# Substitutions at the interface of a nanobody and a bacterial DUF302 protein

The target was a bacterial DUF302 domain-containing protein, possibly a single domain of a longer chain.

Target sequence: MASSFYTVESKLSAADAAKRLQEAVLKEKYGVIDVLNLKQIMAGKGVTYDDEAIVVSVCEPNYARKFLTLENTVASCLPCRISVTSRRGKTYISLPLPSAMFGLFSNGELAKAGAETEAALKRMVDAAKA

Starting nanobody (VHH): EVQLLESGGGLVQPGGSLRLSCAASGRTFSIPETGWFRQAPGKGREFVATISNNGRYIYYGDSVKGRFTISRDNSKNTAYLQMNSLRAEDTAVYYCAANLIVLLRPLRPSDVDYWGQGTQVTVSS

Computed backbone of the complex, before any changes:
Amino acid sequence: MASSFYTVESKLSAADAAKRLQEAVLKEKYGVIDVLNLKQIMAGKGVTYDDEAIVVSVCEPNYARKFLTLENTVASCLPCRISVTSRRGKTYISLPLPSAMFGLFSNGELAKAGAETEAALKRMVDAAKA
Amino acid sequence: EVQLLESGGGLVQPGGSLRLSCAASGRTFSIPETGWFRQAPGKGREFVATISNNGRYIYYGDSVKGRFTISRDNSKNTAYLQMNSLRAEDTAVYYCAANLIVLLRPLRPSDVDYWGQGTQVTVSS
């Protein structure tokens, strides 16, 4: 069975990996839609979390339109969210693969369209490894 | 291409207030980070404030913290800088700045992707 996630270790800090990831997103002609720093959000609500957890949401609008045209309910899985996290001093970047995530919809054309984006998304992740 | 247009500069007495606006145009996504730098005569551009598009990540330069407040109105694609308790050392040209990524830290001039034309703020008695 193929993995549902493409996960790599980065030599960078979580902050630096998140920066490098976003630069790679722009290079691939995708946009950075949102960044959530979950540690900071939790701290603002009085919840301490000792590791890093950053979520970078990325989108290419022509693909977004293609996916929504094929399957309107795919909106609940958009945009693509790439995590940059730490554990025991190491940084990890994890990409949920569109082909796997879109499998939830039992729509072969959607899964095929999602797979078309995977090479670009993996390049973004790899750029942030260091 | 992003175009930034500042407004709201002027002459004000010490202790007074001004509100700067920066309207952005030319982009299909909201701008990930918008902020201000300032440049006094003979000095480099100093970071003043930045705000992320989701409003969650706000940073201030040490010299303005507690006196200045940055905000944004995404429906107007506009960021605002409320400057209170103004001092003579706040006199500068204030530049709107935009960045196409979210850095989760104060910006440096080298981080900025787009600059506005600047608006003069003069604080004098």

Residues are numbered sequentially along each chain, not by an antibody scheme. The site on the target centred on a strand running from Gly31 to Asn37. Nearby lay a helix bearing Lys19, Gln22 and Leu26, along with Gln40, Ile41, Ile54, Cys59 and Pro61. The nanobody's CDR1 lay near the start of the strand, CDR2 ran alongside it, and CDR3 reached the helix.

Every structure and outcome below was computed, and none was measured. Each trial altered the current lead, meaning the best design up to that point, and was compared with it. All substitutions were in the nanobody.

## Trial 1: F29L

Phe29 in CDR1, which rested against the target's Gly31, Ile33 and Pro61, was replaced by the smaller leucine. The predicted stability of the complex was essentially unchanged, and the starting design remained the current lead. Leu29 only grazed Gly31, so the ring's contacts were lost at little apparent cost. An aromatic side chain was evidently not required here.

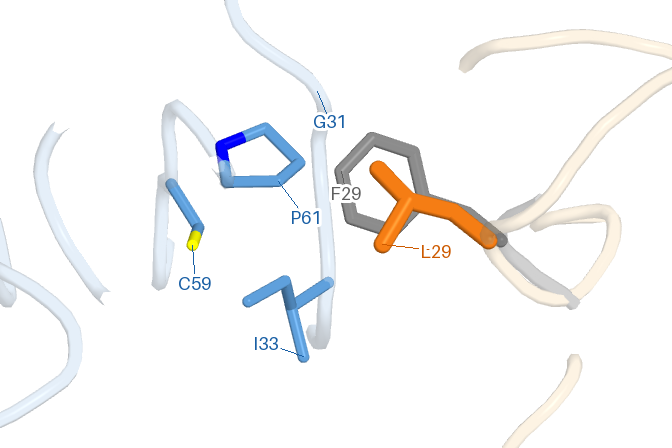
F29L beside the target's Gly31, Ile33, Cys59 and Pro61, with the old side chain in gray, the new one in orange and target residues in blue. Here and below, any dashes link polar atoms that lie close in one sampled model; the text counts only contacts that most of the models share.

## Trial 2: L104Y

Leu104 in CDR3 made only glancing contact with the target's Val35, Asn37 and Ile54. Exchanging it for tyrosine was predicted to destabilize the complex severely, and the substitution was dropped. The variant had no reliable binding geometry to inspect. A rigid ring with a polar tip may have fitted poorly between these residues.

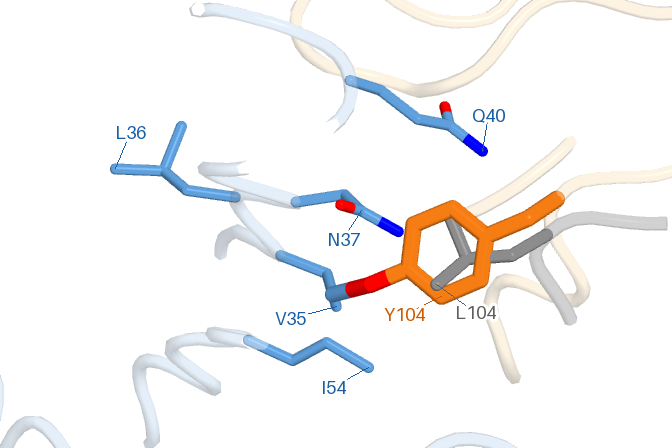
L104Y near the target's Val35, Leu36, Asn37, Gln40 and Ile54.

## Trial 3: P32V, Y57S and V102Q

This trial altered all three loops. Pro32 brushed the target's Val32, while Tyr57 lay against Val35, Asn37 and Gln40 and hydrogen-bonded to the backbone of Val35 and Asn37. Val102 contacted the target's Val35 and made a hydrogen bond from its own backbone to Gln22.

Together, the substitutions were predicted to destabilize the complex greatly, and none was kept. The nanobody could not be placed with confidence. Releasing proline's restraint, removing a ring and making a nonpolar contact polar were all plausible causes, but the trial could not separate them.

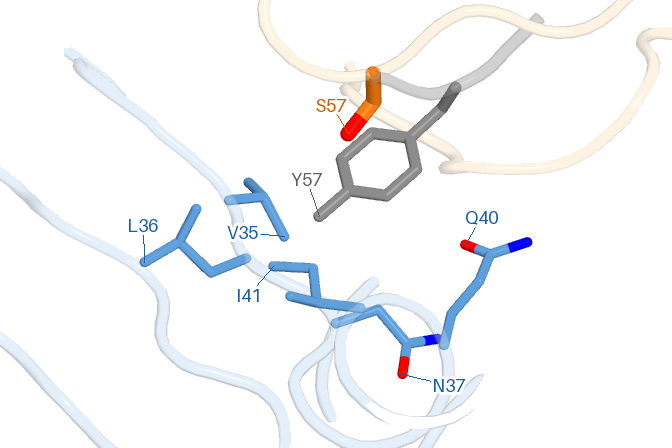
Y57S with the target's Val35, Leu36, Asn37, Gln40 and Ile41.

## Trial 4: F29S

The binder's Phe29, still lying on the target's Gly31, Ile33 and Pro61, was changed to serine. A large predicted destabilization followed, leaving the current lead in place. No dependable arrangement of the two proteins emerged. Since leucine had been tolerated, the likely need was for some nonpolar bulk in this part of CDR1, whether to cover the target or to support the loop.

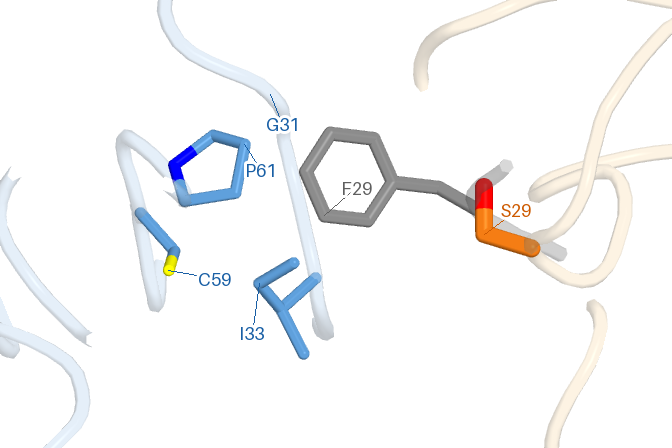
F29S overlaid on the earlier design's pose, with the target's Gly31, Ile33, Cys59 and Pro61.

## Trial 5: I101F

Ile101 in CDR3 sat against Gln22 and Leu26 on the target helix. Phenylalanine in its place was predicted to destabilize the complex sharply and was not retained. The variant's position on the target was uncertain. Both side chains are hydrophobic, which suggested that size or shape mattered here as well.

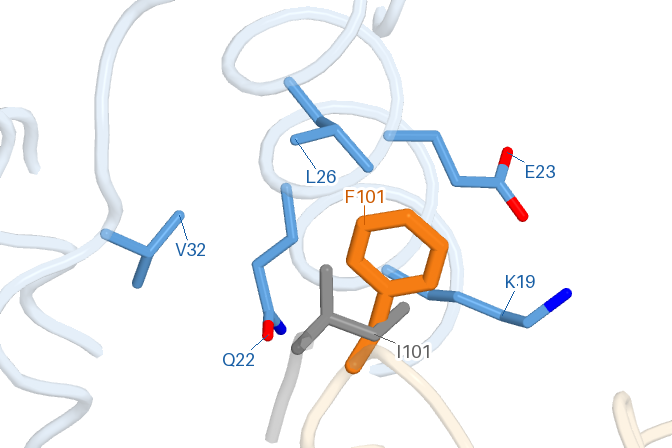
I101F among the target's Lys19, Gln22, Glu23, Leu26 and Val32.

## Trial 6: L100R, V102I and L103Q

These substitutions all fell in CDR3. Leu100 contacted the target's Leu26, Val102 engaged Gln22 and Val35, and Leu103 leaned on Lys19. The combination was predicted to be strongly destabilizing and was set aside. It gave no trustworthy model of the interface. Replacing two leucines with charged or polar residues may have spoiled the loop's nonpolar face, although no single substitution could be blamed.

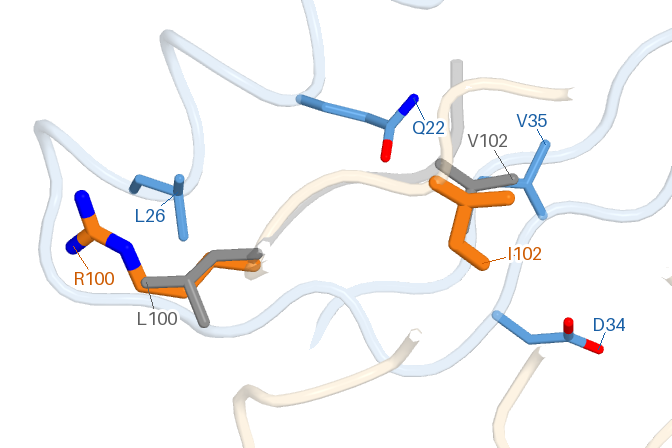
V102I and L100R with the target's Gln22, Leu26, Asp34 and Val35.

## Trial 7: L104M

The binder's Leu104, loosely touching the target's Val35, Asn37 and Ile54, was replaced by methionine. This was predicted to stabilize the complex, and the variant became the current lead. Met104 settled against Val35 and Ile54. Its unbranched, flexible side chain probably reached a nonpolar surface that leucine fell short of and that tyrosine was too bulky to fit.

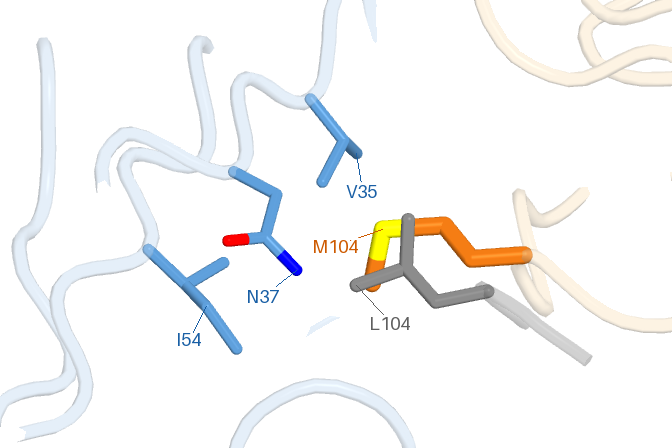
L104M beside the target's Val35, Asn37 and Ile54.

## Trial 8: L103Y

Leu103 in CDR3, which leaned on the target's Lys19, became tyrosine. The prediction was a less stable complex, so leucine stayed. Tyr103 still lay against Lys19, and the contacts therefore did not explain the loss. Lysine's hydrocarbon stem can pair with either kind of side chain, but the ring found no additional partner.

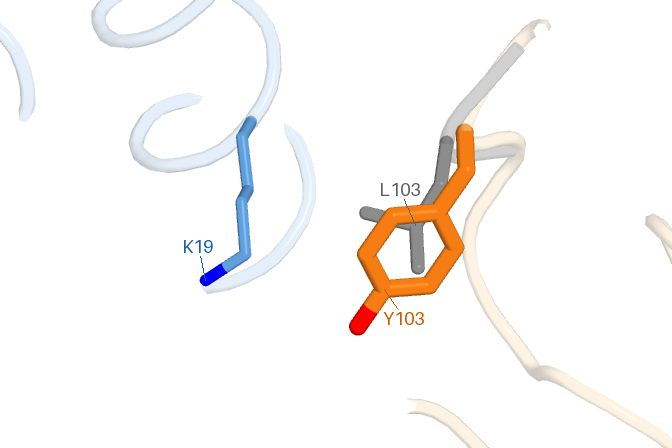
L103Y next to the target's Lys19.

## Trial 9: F29Q, S30W and R56Y

In the current lead, Phe29 covered the target's Gly31, Ile33, Cys59 and Pro61, while its neighbour Ser30 made no consistent contact. Arg56 in CDR2 lay against the target's Leu36 and Ile41. The three substitutions together were predicted to stabilize the complex, and all were carried forward.

Gln29 had no regular partner on the target, but Trp30 took over Gly31, Ile33 and Cys59. Tyr56 kept the contacts with Leu36 and Ile41. Elsewhere, the binder's Pro32 closed onto the target's Val32, and its Asn54 lost a hydrogen bond to Asp34.

Tryptophan probably supplied the nonpolar bulk removed from position 29, which would explain why a polar residue was acceptable there now but not in trial 4. Tyrosine may also have suited two aliphatic partners better than charged arginine did. None of the three was tested alone, so the gain belonged to the set.

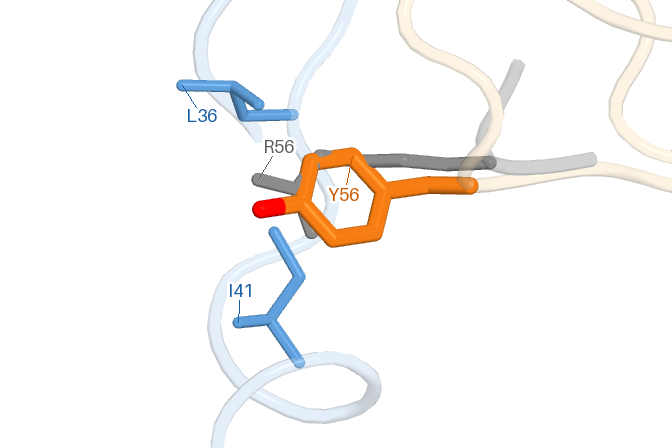
R56Y beside the target's Leu36 and Ile41.

## Trial 10: I101K

Lysine was introduced at the binder's Ile101, which contacted the target's Gln22 and Leu26. The complex was predicted to be greatly destabilized, and the current lead was unchanged. Lys101 touched the same residues, so the contacts alone did not reveal why. A charge beside Leu26 may have been costly to shield from water. Taken with I101F, the result suggested a preference for a compact aliphatic side chain.

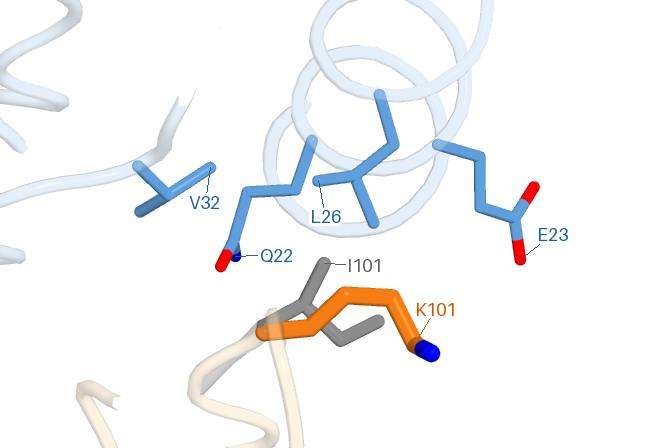
I101K among the target's Gln22, Glu23, Leu26 and Val32.

## Trial 11: N54D

Asn54 in CDR2 hydrogen-bonded to the backbone of the target's Val35. Aspartate, similar in shape but negatively charged, was predicted to destabilize the complex and was not adopted.

Asp54 lost that bond, formed one through its own backbone to the target's Asp34, and touched Leu36. The binder's Tyr56 lost contact with Leu36. Tyr57 left Gln40 and exchanged its bond to the Asn37 backbone for another to the same residue, while Met104 gained Ala15 and Ala18. The new carboxylate sat close to Asp34, and repulsion between the like charges probably outweighed the added contacts.

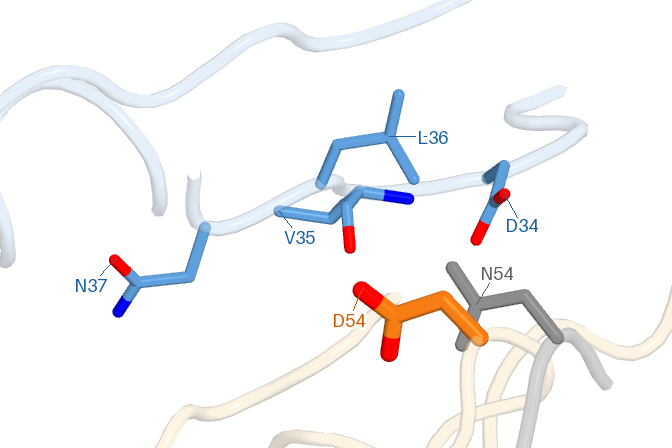
N54D with the target's Asp34, Val35, Leu36 and Asn37.

## Trial 12: Y56H, I101N and L103V

Before these substitutions, the binder's Tyr56 lay on the target's Leu36 and Ile41, Ile101 on Gln22 and Leu26, and Leu103 on Lys19. A steep fall in predicted stability ruled the combination out. The interface could not be modelled reliably. Each replacement was smaller or more polar than the original, so reduced nonpolar coverage was a reasonable explanation, though the individual effects were unknown.

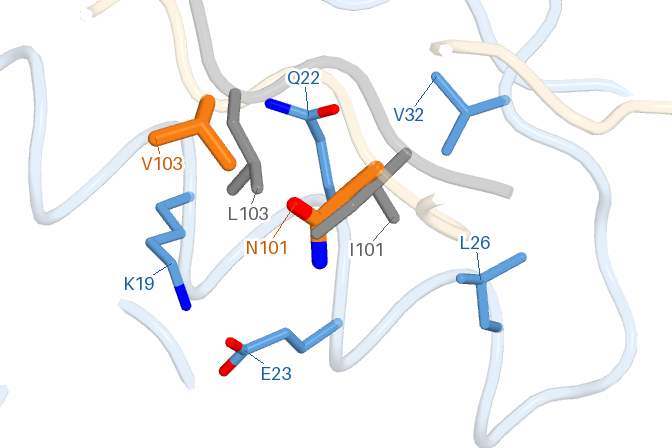
I101N and L103V with the target's Lys19, Gln22, Glu23, Leu26 and Val32.

## Trial 13: Y57Q

Tyr57 in CDR2 now rested on the target's Asn37 and Gln40 and hydrogen-bonded to the Asn37 backbone. Replacing it with glutamine was predicted to stabilize the complex, giving a new current lead.

Gln57 merely skimmed Val35, Leu36, Asn37 and Gln40, so its own contacts did not account for the gain. The binder's Met104, however, picked up contacts with Asn37 and Ile54, the latter having lapsed since trial 7. Removing the ring may have given methionine room to settle. The result also cautioned against blaming trial 3 simply on the loss of tyrosine.

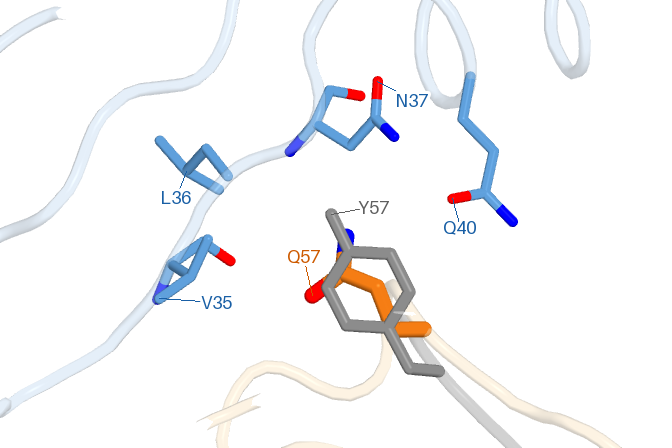
Y57Q beside the target's Val35, Leu36, Asn37 and Gln40.

## Trial 14: M104K

Met104 in CDR3, seated against the target's Val35, Asn37 and Ile54, was changed to lysine. This was predicted to destabilize the complex drastically, and methionine was retained. No credible binding mode was found. Lysine is also long and flexible, so its charge was the likely problem beside nonpolar Val35 and Ile54.

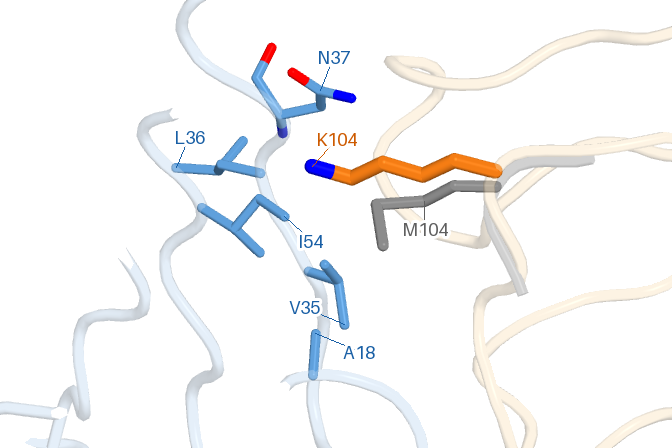
M104K overlaid on the earlier design's pose, with the target's Ala18, Val35, Leu36, Asn37 and Ile54.

## Trial 15: V102I

The binder's Val102 touched the target's Val35 and hydrogen-bonded through its backbone to Gln22. Isoleucine, larger by one carbon, was predicted to destabilize the complex, so valine remained. Ile102 preserved both interactions and also pressed against Asp34. The extra carbon may have crowded that aspartate or screened it from water.

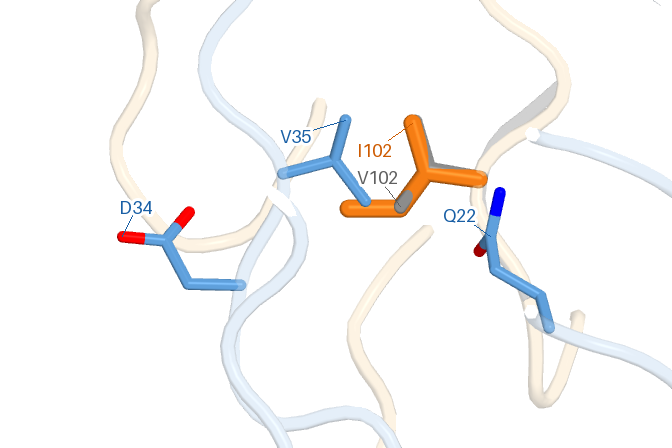
V102I with the target's Gln22, Asp34 and Val35.

## Trial 16: V102P

Proline was placed at the same position, where Val102 linked the target's Gln22 and Val35. The predicted destabilization was large, and the current lead stood. The variant could not be positioned reliably. Proline lacks a backbone NH and restricts the chain's geometry, either of which could have disrupted the hydrogen bond to Gln22.

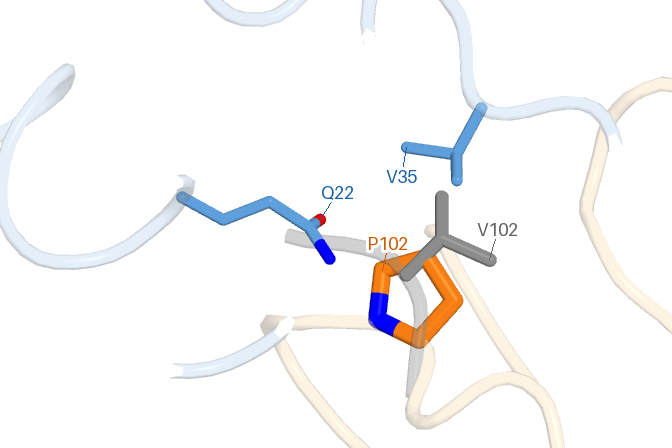
V102P beside the target's Gln22 and Val35.

## The resulting design

The best design came from trial 13 and carried F29Q, S30W, R56Y, Y57Q and L104M. Its complex was predicted to be far more stable than the starting one, and its interface was modelled with confidence.

Final nanobody: EVQLLESGGGLVQPGGSLRLSCAASGRTQWIPETGWFRQAPGKGREFVATISNNGYQIYYGDSVKGRFTISRDNSKNTAYLQMNSLRAEDTAVYYCAANLIVLMRPLRPSDVDYWGQGTQVTVSS

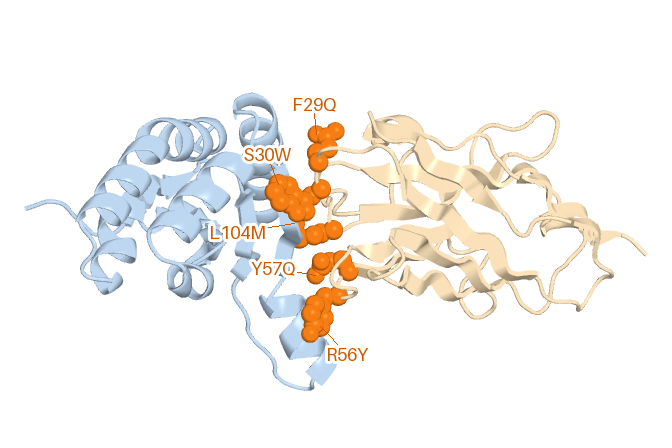
The whole final complex, with the target in pale blue, the binder in pale orange and side chains that differ from the start as orange spheres.

## What this target wants from a binder

The predictions favored nonpolar side chains of closely matched shape. In CDR3, this meant isoleucine at 101 against the target's Gln22 and Leu26, valine at 102 with its backbone bonded to Gln22, leucine at 103 on Lys19, and flexible, uncharged methionine at 104 against Val35, Asn37 and Ile54. Leu100 also covered Leu26 but was never varied alone.

In CDR1, they favored a sizeable hydrophobic residue near the target's Gly31, Ile33, Cys59 and Pro61, ultimately Trp30, with Pro32 resting on the target's Val32. In CDR2, Asn53 and Asn54 supplied neutral hydrogen bonds to the backbone of the target's Ile33 and Val35. Tyr56, introduced as part of a set, covered Leu36 and Ile41, and glutamine was preferred to tyrosine at 57.

The predictions disfavored aromatic rings at binder positions 101, 103 and 104, lysine at 101 or 104, isoleucine or proline at 102, and a negative charge at 54 beside the target's Asp34. Added contacts did not guarantee a more stable predicted complex, so each was best judged by its chemistry and its effect on neighbouring residues.